Scientist: The binder covers a mostly helical surface, rich in methionines and aromatic residues, on a Hymenobacteraceae protein annotated as a viral A-type inclusion protein.

The target sequence is: MKNPLLPLLSLVLLGAACAPSPEKKVELLQQEVMALHDSAMANMGTLYSNRKQLTYLRDSVQVQDTLARQSLTTGITHLVKADEEMMQWMRAYRAPEGKPAPEALQYLQQEKEKIAQVQESITQSLRAADSLNTLYSNTPK

The starting antibody Fv is: VH: QVQLQESGPGLVKPSQTLSLTCSFSGFSLADDLSLEGWIRQPSGKGLEWLAHIIDDEFKSYNPSLKSRLTISKDTSKNQVSLKITSVTAADTAVYFCAHAGYNHTLFEYWGQGTLVTVSS VL: DIQMTQSTSSLSASVGDRVTITCRASQSINGVLNWYQQKPGKAVKLLIYYADDLQSGVPSRFSGSGSGTDYTLTISSLQQEDFATYFCQQSYSIPLTFGQGTKLEIK

Co-folded model of the target and the binder:
């Protein structure tokens, strides 16, 4: 049977060829969650370094401006909170071993969203810390 | 006082699997979010990080070796293990285990190392 | 991968000298750099972490400094027990990487 609908059948076949098994989908999504975890973990040392530097600036700067001290304290708090959120996520996460694929996929999608939020919290805290370091690192002692 | 002791086969033939174990005393590996790792050093050369582990969910491997490495932690035996498959002479090195504990960016305590030679 | 370079592989000095060992990262590592001491037949010892924090039990003659790509370890007054090989190591990104080491020899 020859017909001009072969392009439509090709779309269906491409869809099927690009649709991994349920077990492969779980594996790929777990890899995505772990990639986000690894990206977030790469920032943990930088969170510590920035927390140390902002604390130094707040405590050593001859700051007459209460708003400057508040801004540095807020930056430190964000860095500490980002660290705590990463640790809390790792403490709670468990690979969905032995779960049916639909349940595992739903869980992993939720965890992907959670670790992405942790990464965003880390990114925002580091961006704020960079701005504060730029603003106050050249202040005369 | 945290102490680490590596245990390995000494001699392994090419293409075989190298199995290493690190035993801990003075610290419980069941403690929450503790990180441990493996580093190796070929004779007269620098240190190479191989892998580290917090638990079964959180493992990291050196990408250049990832397909050959398996790290595991057995908290009931207070041990961390490393397997390296399909070994060659390039895998001859002193193998160290190391303990980071809760500061995951540094290795605070190291074992004395165990020499593994890959030879036919 | 972040390459860590210690430009000097061997350095000779006398007891009492001030010694500086350098380490350069191939890209910024934002101070996430550690220094280790290795002596033959002994466990590796952590000296400095996060570029400039002194590990508990390490003598105060050891200090670290640097930022971005350039880092240094300083021994302010060299002692006989400081004969060793010194490695820098970055924990900014995986793979974790070490400098090739600087062997400090006492004259």
């Amino acid at each position: 049977m020859k017909n001009p609908l072969l392009p439509l059948l090709s779309l269906v076949l491409l869809g099927a060829a690009c649709a991994p098994s349920p077990e492969k989908k779980v594996e790929l999504l777990q890899q995505e969650v772990m990639a986000l975890h690894d990206s977030a973990m790469a920032n943990m040392g930088t969170l510590y370094s920035n927390r140390k530097q902002l604390t130094y600036l707040r405590d050593s700067v001859q700051v007459q401006d209460t708003l400057a001290r508040q801004s540095l304290t807020t930056g430190i708090t964000h860095l500490v909170k980002a660290d705590e959120e990463m640790m809390q996520w790792m403490r709670a996460y468990r690979a969905p071993e032995g779960k049916p694929a639909p349940e595992a996929l739903q869980y992993l999608q939720q965890e992907k969203e959670k670790i992405a939020q942790v990464q965003e919290s880390i990114t925002q805290s580091l961006r704020a810390a960079d701005s504060l370091n730029t603003l106050y690192s050249n202040t005369p002692k | 006082q945290v102490q680490l002791q590596e245990s390995g086969p000494g001699l392994v033939k090419p293409s075989q699997t190298l199995s290493l174990t690190c035993s801990f005393s003075g610290f419980s590996l069941a403690d929450d979010l503790s990180l441990e790792g493996w580093i190796r050093q070929p004779s007269g050369k620098g240190l190479e990080w191989l892998a580290h582990i917090i638990d079964d969910e959180f493992k990291s491997y050196n990408p250049s070796l990832k397909s050959r490495l398996t790290i595991s932690k057995d908290t009931s035996k207070n041990q961390v293990s490393l397997k390296i498959t399909s070994v060659t002479a390039a895998d001859t090195a002193v193998y160290f285990c190391a303990h980071a504990g809760y500061n995951h960016t540094l290795f605070e305590y190291w074992g004395q190392g165990t020499l593994v030679t890959v030879s036919s | 991968d972040i390459q860590m370079t210690q430009s000097t592989s061997s350095l000779s000095a006398s007891v009492g000298d001030r010694v500086t060992i350098t380490c350069r990262a191939s890209q910024s590592i934002n101070g996430v750099l550690n220094w280790y001491q290795q002596k033959p037949g002994k466990a590796v010892k952590l000296l400095i972490y996060y570029a400039d924090d002194l590990q508990s039990g390490v003598p105060s003659r050891f200090s670290g400094s640097g930022s971005g790509t350039d880092y240094t370890l300083t021994i302010s007054s060299l002692q006989q027990e400081d004969f060793a090989t010194y490695f820098c190591q970055q924990s900014y990104s995986i793979p974790l990487t070490f400098g090739q080491g600087t062997k400090l020899e006492i004259k």

Colleague: Every structure and outcome here comes from computation, not measurement. HC and LC mark the binder's heavy and light chains, and unmarked residues are the target's. Numbering runs sequentially along each chain. Each candidate is compared with the baseline, the best design so far.

Scientist: HC F58 nestles among M34, H37, W89, M90 and Y93, while LC Y50 rests against G45 and Y48. Would you keep HC F58Y/LC Y50G or drop it?

Colleague: Drop it; predicted binding suffers. No reliable pose emerges. The added hydroxyl may suit that largely nonpolar site poorly, or glycine may leave a gap, but the swaps can't be separated.

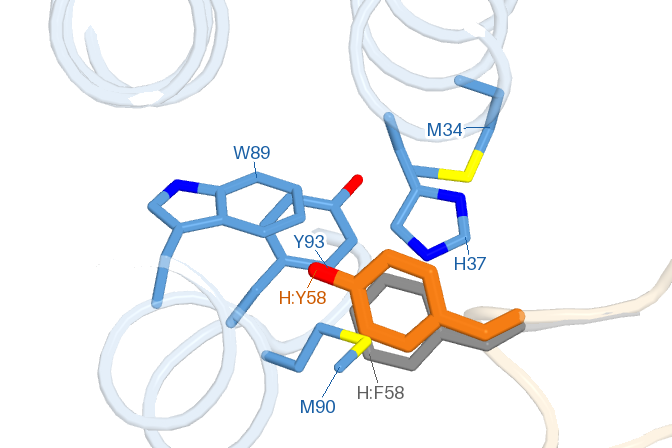
HC F58Y overlaid on the earlier pose, with the old side chain gray, the new one orange, and target M34, H37, W89, M90 and Y93 blue. Each close-up shows one of several predicted models, with close polar atoms joined by dashes; the description keeps to bonds found in a majority of the models.

Scientist: HC I54, in CDR-H2, just grazes M90. Does HC I54T bind more tightly or more loosely?

Colleague: More loosely, the prediction says. Its placement is uncertain, but smaller, polar threonine may support the loop or the methionine contact less well.

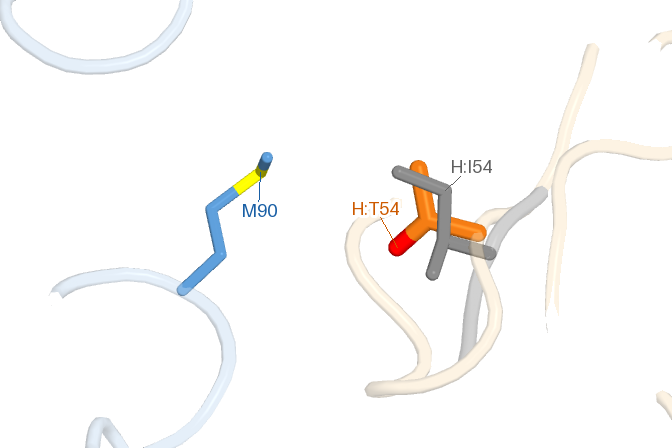
HC I54T overlaid on the earlier pose beside target M90.

Scientist: LC D53 hydrogen-bonds to Y48 and forms a salt bridge with K52; LC Y92 brushes A42 and T46. Is LC D53L/Y92F worse than the baseline?

Colleague: Yes, it is predicted to be worse, with no dependable pose. Leucine can't pair with lysine's charge, a plausible cost, though the lost tyrosine hydroxyl could also matter.

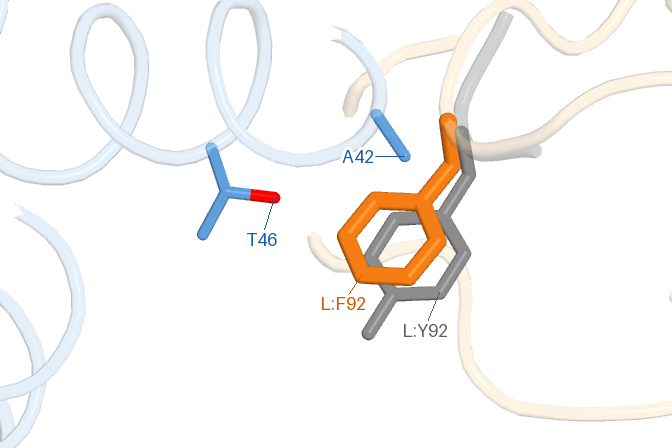
LC Y92F overlaid on the earlier pose near target A42 and T46.

Scientist: HC D32, in CDR-H1, lies against R91 and makes a salt bridge with it. Would HC D32Q help or hurt?

Colleague: Neither, really, in the prediction, so aspartate stays. Glutamine hardly reaches R91, but HC L33 now meets it, HC D55 pairs with R94, and HC H104 touches M87. Those gains may offset the missing bridge and a lost contact between HC E57 and A95.

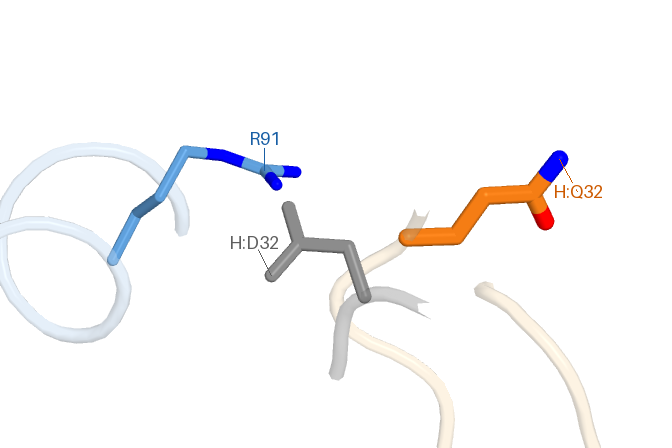
HC D32Q beside target R91.

Scientist: HC E57, in CDR-H2, lies along Y93, R94 and A95, hydrogen-bonding to the A95 backbone. Keep HC E57R or drop it?

Colleague: Keep it; predicted binding improves, making this the baseline. Arginine touches Y93 and hydrogen-bonds to the backbones of M90, R91 and Y93, while HC L33 gains contact with R91. A target helix ends here, and its exposed carbonyls probably suit arginine's hydrogen-bond donors.

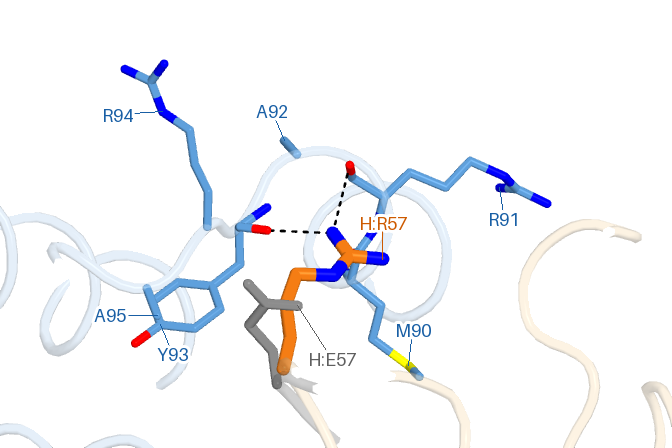
HC E57R with target M90 through A95.

Scientist: HC D32 still pairs with R91, and HC L33 sits against M87, M90 and R91. Is HC D32Q/L33W tighter or looser?

Colleague: Looser, as modelled. Tryptophan keeps leucine's partners, but glutamine makes no lasting contact and HC H104 loses M41. The bulky ring may shift the fit, since HC D32Q alone is neutral, although that is on an earlier baseline.

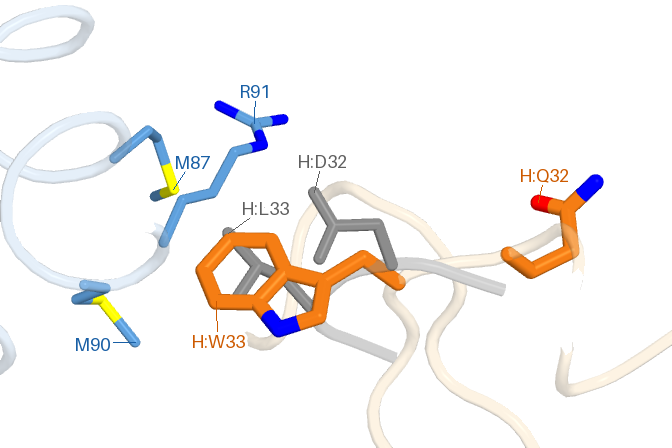
HC D32Q/L33W with target M87, M90 and R91.

Scientist: HC Y102, in CDR-H3, has no consistent contact with the target. Is HC Y102W worse?

Colleague: No, its computed binding is equivalent, and tyrosine stays. Tryptophan finds no stable partner either, which probably explains the tie.

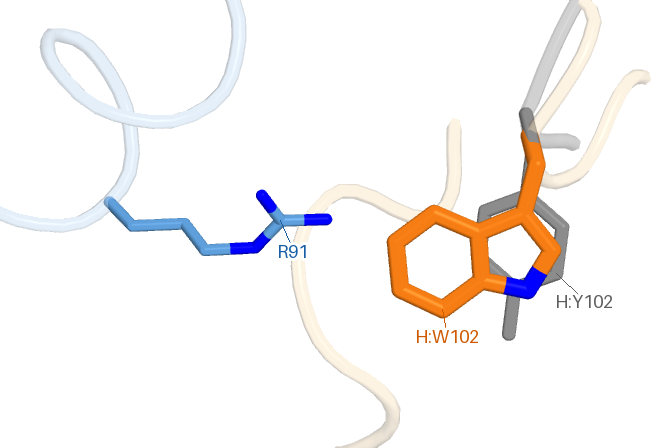
HC Y102W with target R91.

Scientist: HC S60 skims D38, and LC D53 holds Y48 and K52. Would HC S60G/LC D53L help or hurt?

Colleague: Hurt, with a large predicted loss and no trustworthy pose. Both candidates carrying LC D53L fare poorly, casting suspicion on the lost charge, but neither isolates it. Glycine might also loosen CDR-H2.

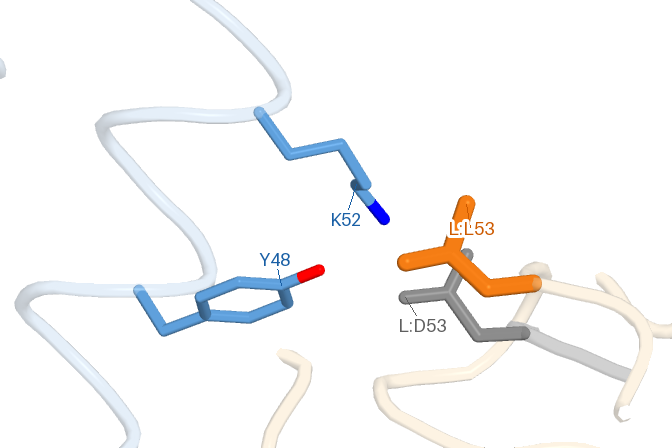
LC D53L with target Y48 and K52.

Scientist: HC D55, in CDR-H2, makes no persistent target contact in the baseline. Would you keep HC D55E?

Colleague: Keep it; computed binding improves, and it joins HC E57R in the baseline. Glutamate carries the same charge on a longer side chain, yet also lacks a regular partner. The contacts don't explain this gain.

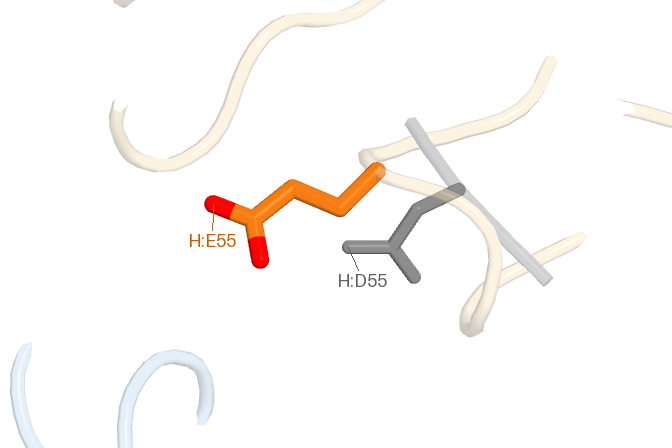
HC D55E, with no target residue close enough to draw.

Scientist: HC R57 now hydrogen-bonds to the M90 and Y93 backbones and lies against the similarly charged R94. LC N30 has a backbone hydrogen bond with S49. Does HC R57D/LC N30H tighten or loosen binding?

Colleague: It is expected to loosen it greatly, and the pose is unresolved. Aspartate is short and can't donate hydrogen bonds to carbonyls, which would fit arginine also beating glutamate here. The histidine may share the blame.

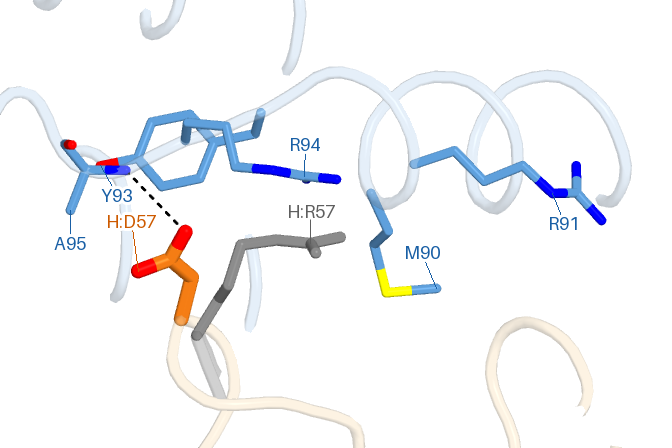
HC R57D with target M90, R91, Y93, R94 and A95.

Scientist: In CDR-H1, neither HC L29 nor HC D31 holds on to the target. Is HC L29E/D31T worse than the baseline?

Colleague: No, it is predicted to be better, and both swaps carry forward. HC T31 makes a backbone hydrogen bond with R91, while HC E29 has no settled contact. LC Y50 gains a backbone hydrogen bond with K52, and HC D32 stops resting against R91 but keeps its salt bridge. The loop may sit more favorably, though neither swap can take sole credit.

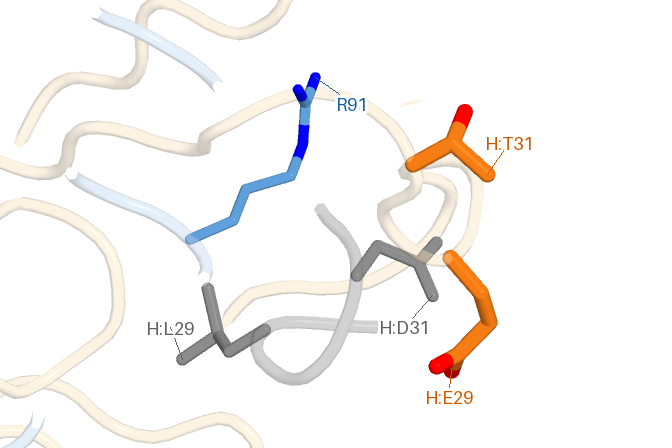
HC L29E/D31T near target R91, with the old binder overlaid on the new pose.

Scientist: HC F58 still sits among M34, H37, W89, M90 and Y93. Would HC F58T help or hurt?

Colleague: Hurt badly, by the prediction, leaving no convincing pose. Threonine is probably too small and polar to replace a phenyl ring among those methionines and aromatics.

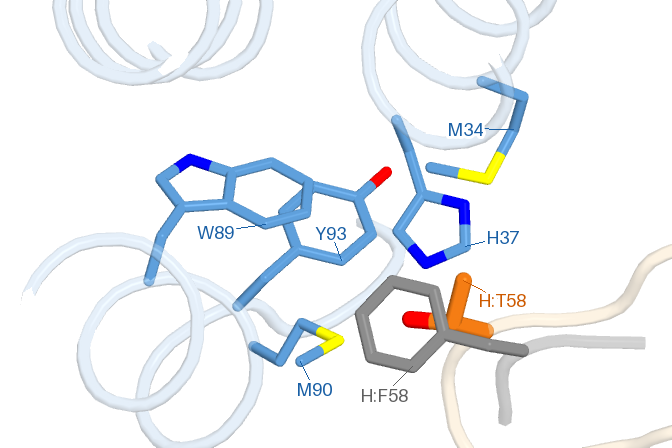
HC F58T with target M34, H37, W89, M90 and Y93.

Scientist: HC Y102 and HC E108, both in CDR-H3, lack stable target contacts. Keep or drop HC Y102W/E108D?

Colleague: Either way; predicted binding holds level, so the baseline stands. Tryptophan now meets M44, D83, M86, M87 and M90 and hydrogen-bonds to D83, but HC D32 loses its salt bridge with R91. The gains and the loss may cancel.

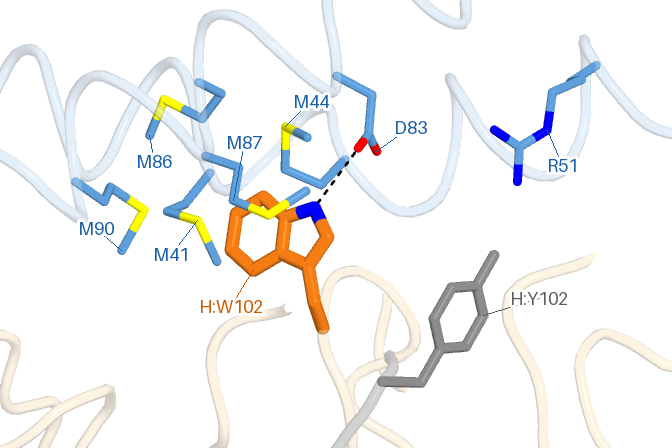
HC Y102W with target M41, M44, R51, D83, M86, M87 and M90.

Scientist: And HC Y102W alone, replacing that unengaged tyrosine on this baseline: tighter or looser?

Colleague: Neither; it is expected to bind about as well and isn't adopted. Tryptophan touches D83 and M87, and the HC D32 bridge again disappears. That trade evidently doesn't require HC E108D.

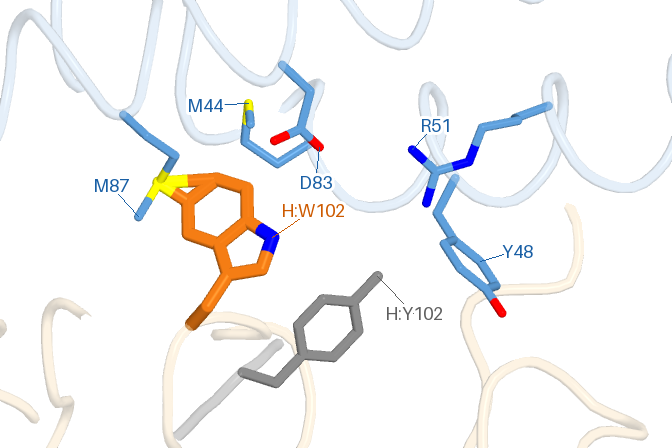
HC Y102W with target M44, Y48, R51, D83 and M87.

Scientist: LC D53, in CDR-L2, now leans on K52 and pairs with its charge. Is LC D53W worse?

Colleague: Yes, predicted binding is far worse. Tryptophan still touches K52, but the salt bridge is gone. LC I94 gains contact with D38, while LC V32 loses G45, and the hydrogen bonds from HC R57 to Y93 and LC N30 to S49 vanish. Trading charge for bulk seems to disturb the wider interface.

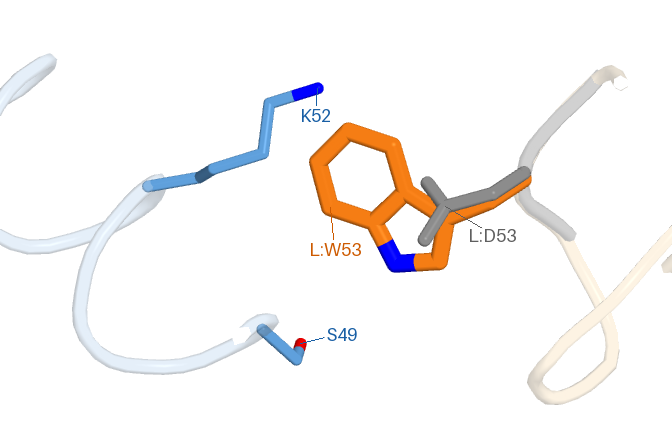
LC D53W near target S49 and K52, with the old binder overlaid on the new pose.

Scientist: LC G31, in CDR-L1, only brushes S49. Would LC G31N help or hurt?

Colleague: Neither, as computed, so glycine stays. Asparagine also just skims S49, and HC Y102 picks up M87. There appears to be room for a side chain but little for this one to do.

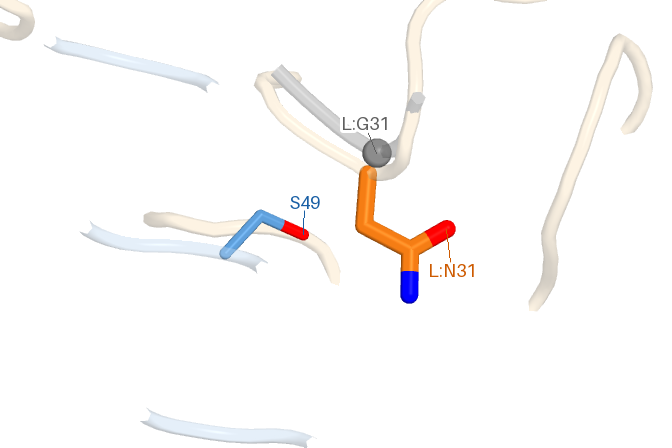
LC G31N beside target S49.

Scientist: Which design comes out best overall?

Colleague: The one carrying HC L29E/D31T/D55E/E57R, with LC unchanged. Its predicted binding is far better than the starting design's, and confidence in its modelled interface is moderate.

Its sequence is: VH: QVQLQESGPGLVKPSQTLSLTCSFSGFSEATDLSLEGWIRQPSGKGLEWLAHIIEDRFKSYNPSLKSRLTISKDTSKNQVSLKITSVTAADTAVYFCAHAGYNHTLFEYWGQGTLVTVSS VL: DIQMTQSTSSLSASVGDRVTITCRASQSINGVLNWYQQKPGKAVKLLIYYADDLQSGVPSRFSGSGSGTDYTLTISSLQQEDFATYFCQQSYSIPLTFGQGTKLEIK

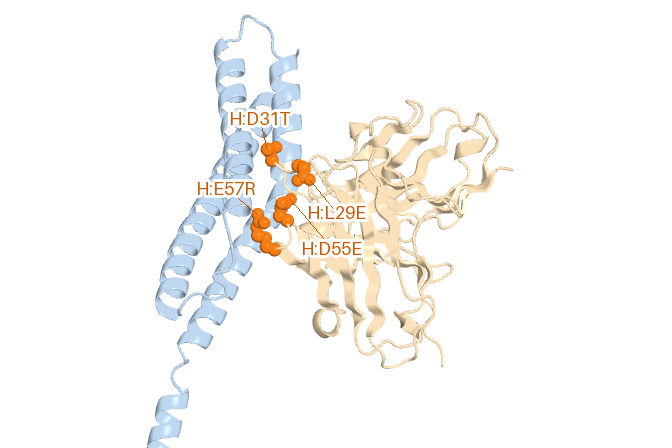
The whole final complex, with the target pale blue, the binder pale orange, and side chains that differ from the start as orange spheres.

Scientist: What does this target want from a binder?

Colleague: The predictions favor a hydrophobic center, with phenylalanine at HC 58 among M34, H37, W89, M90 and Y93, and aliphatic HC L33 and HC I54 against M90. They favor arginine at HC 57, donating hydrogen bonds to the backbone where the helix ends, and an acid at LC 53, joining LC D52 around K52. LC Y50 covers G45 and Y48. HC E55 and the pair HC E29/T31 are also preferred, for less certain reasons.

Extra contacts alone, as with tryptophan at HC 102, promise no gain. The predictions argue against small polar residues at HC 54 or 58 and hydrophobic replacements for LC D53. Acids at HC 57 look unfavorable too, as do bulk at HC 33 and glycine at LC 50, though those last two rest only on paired swaps.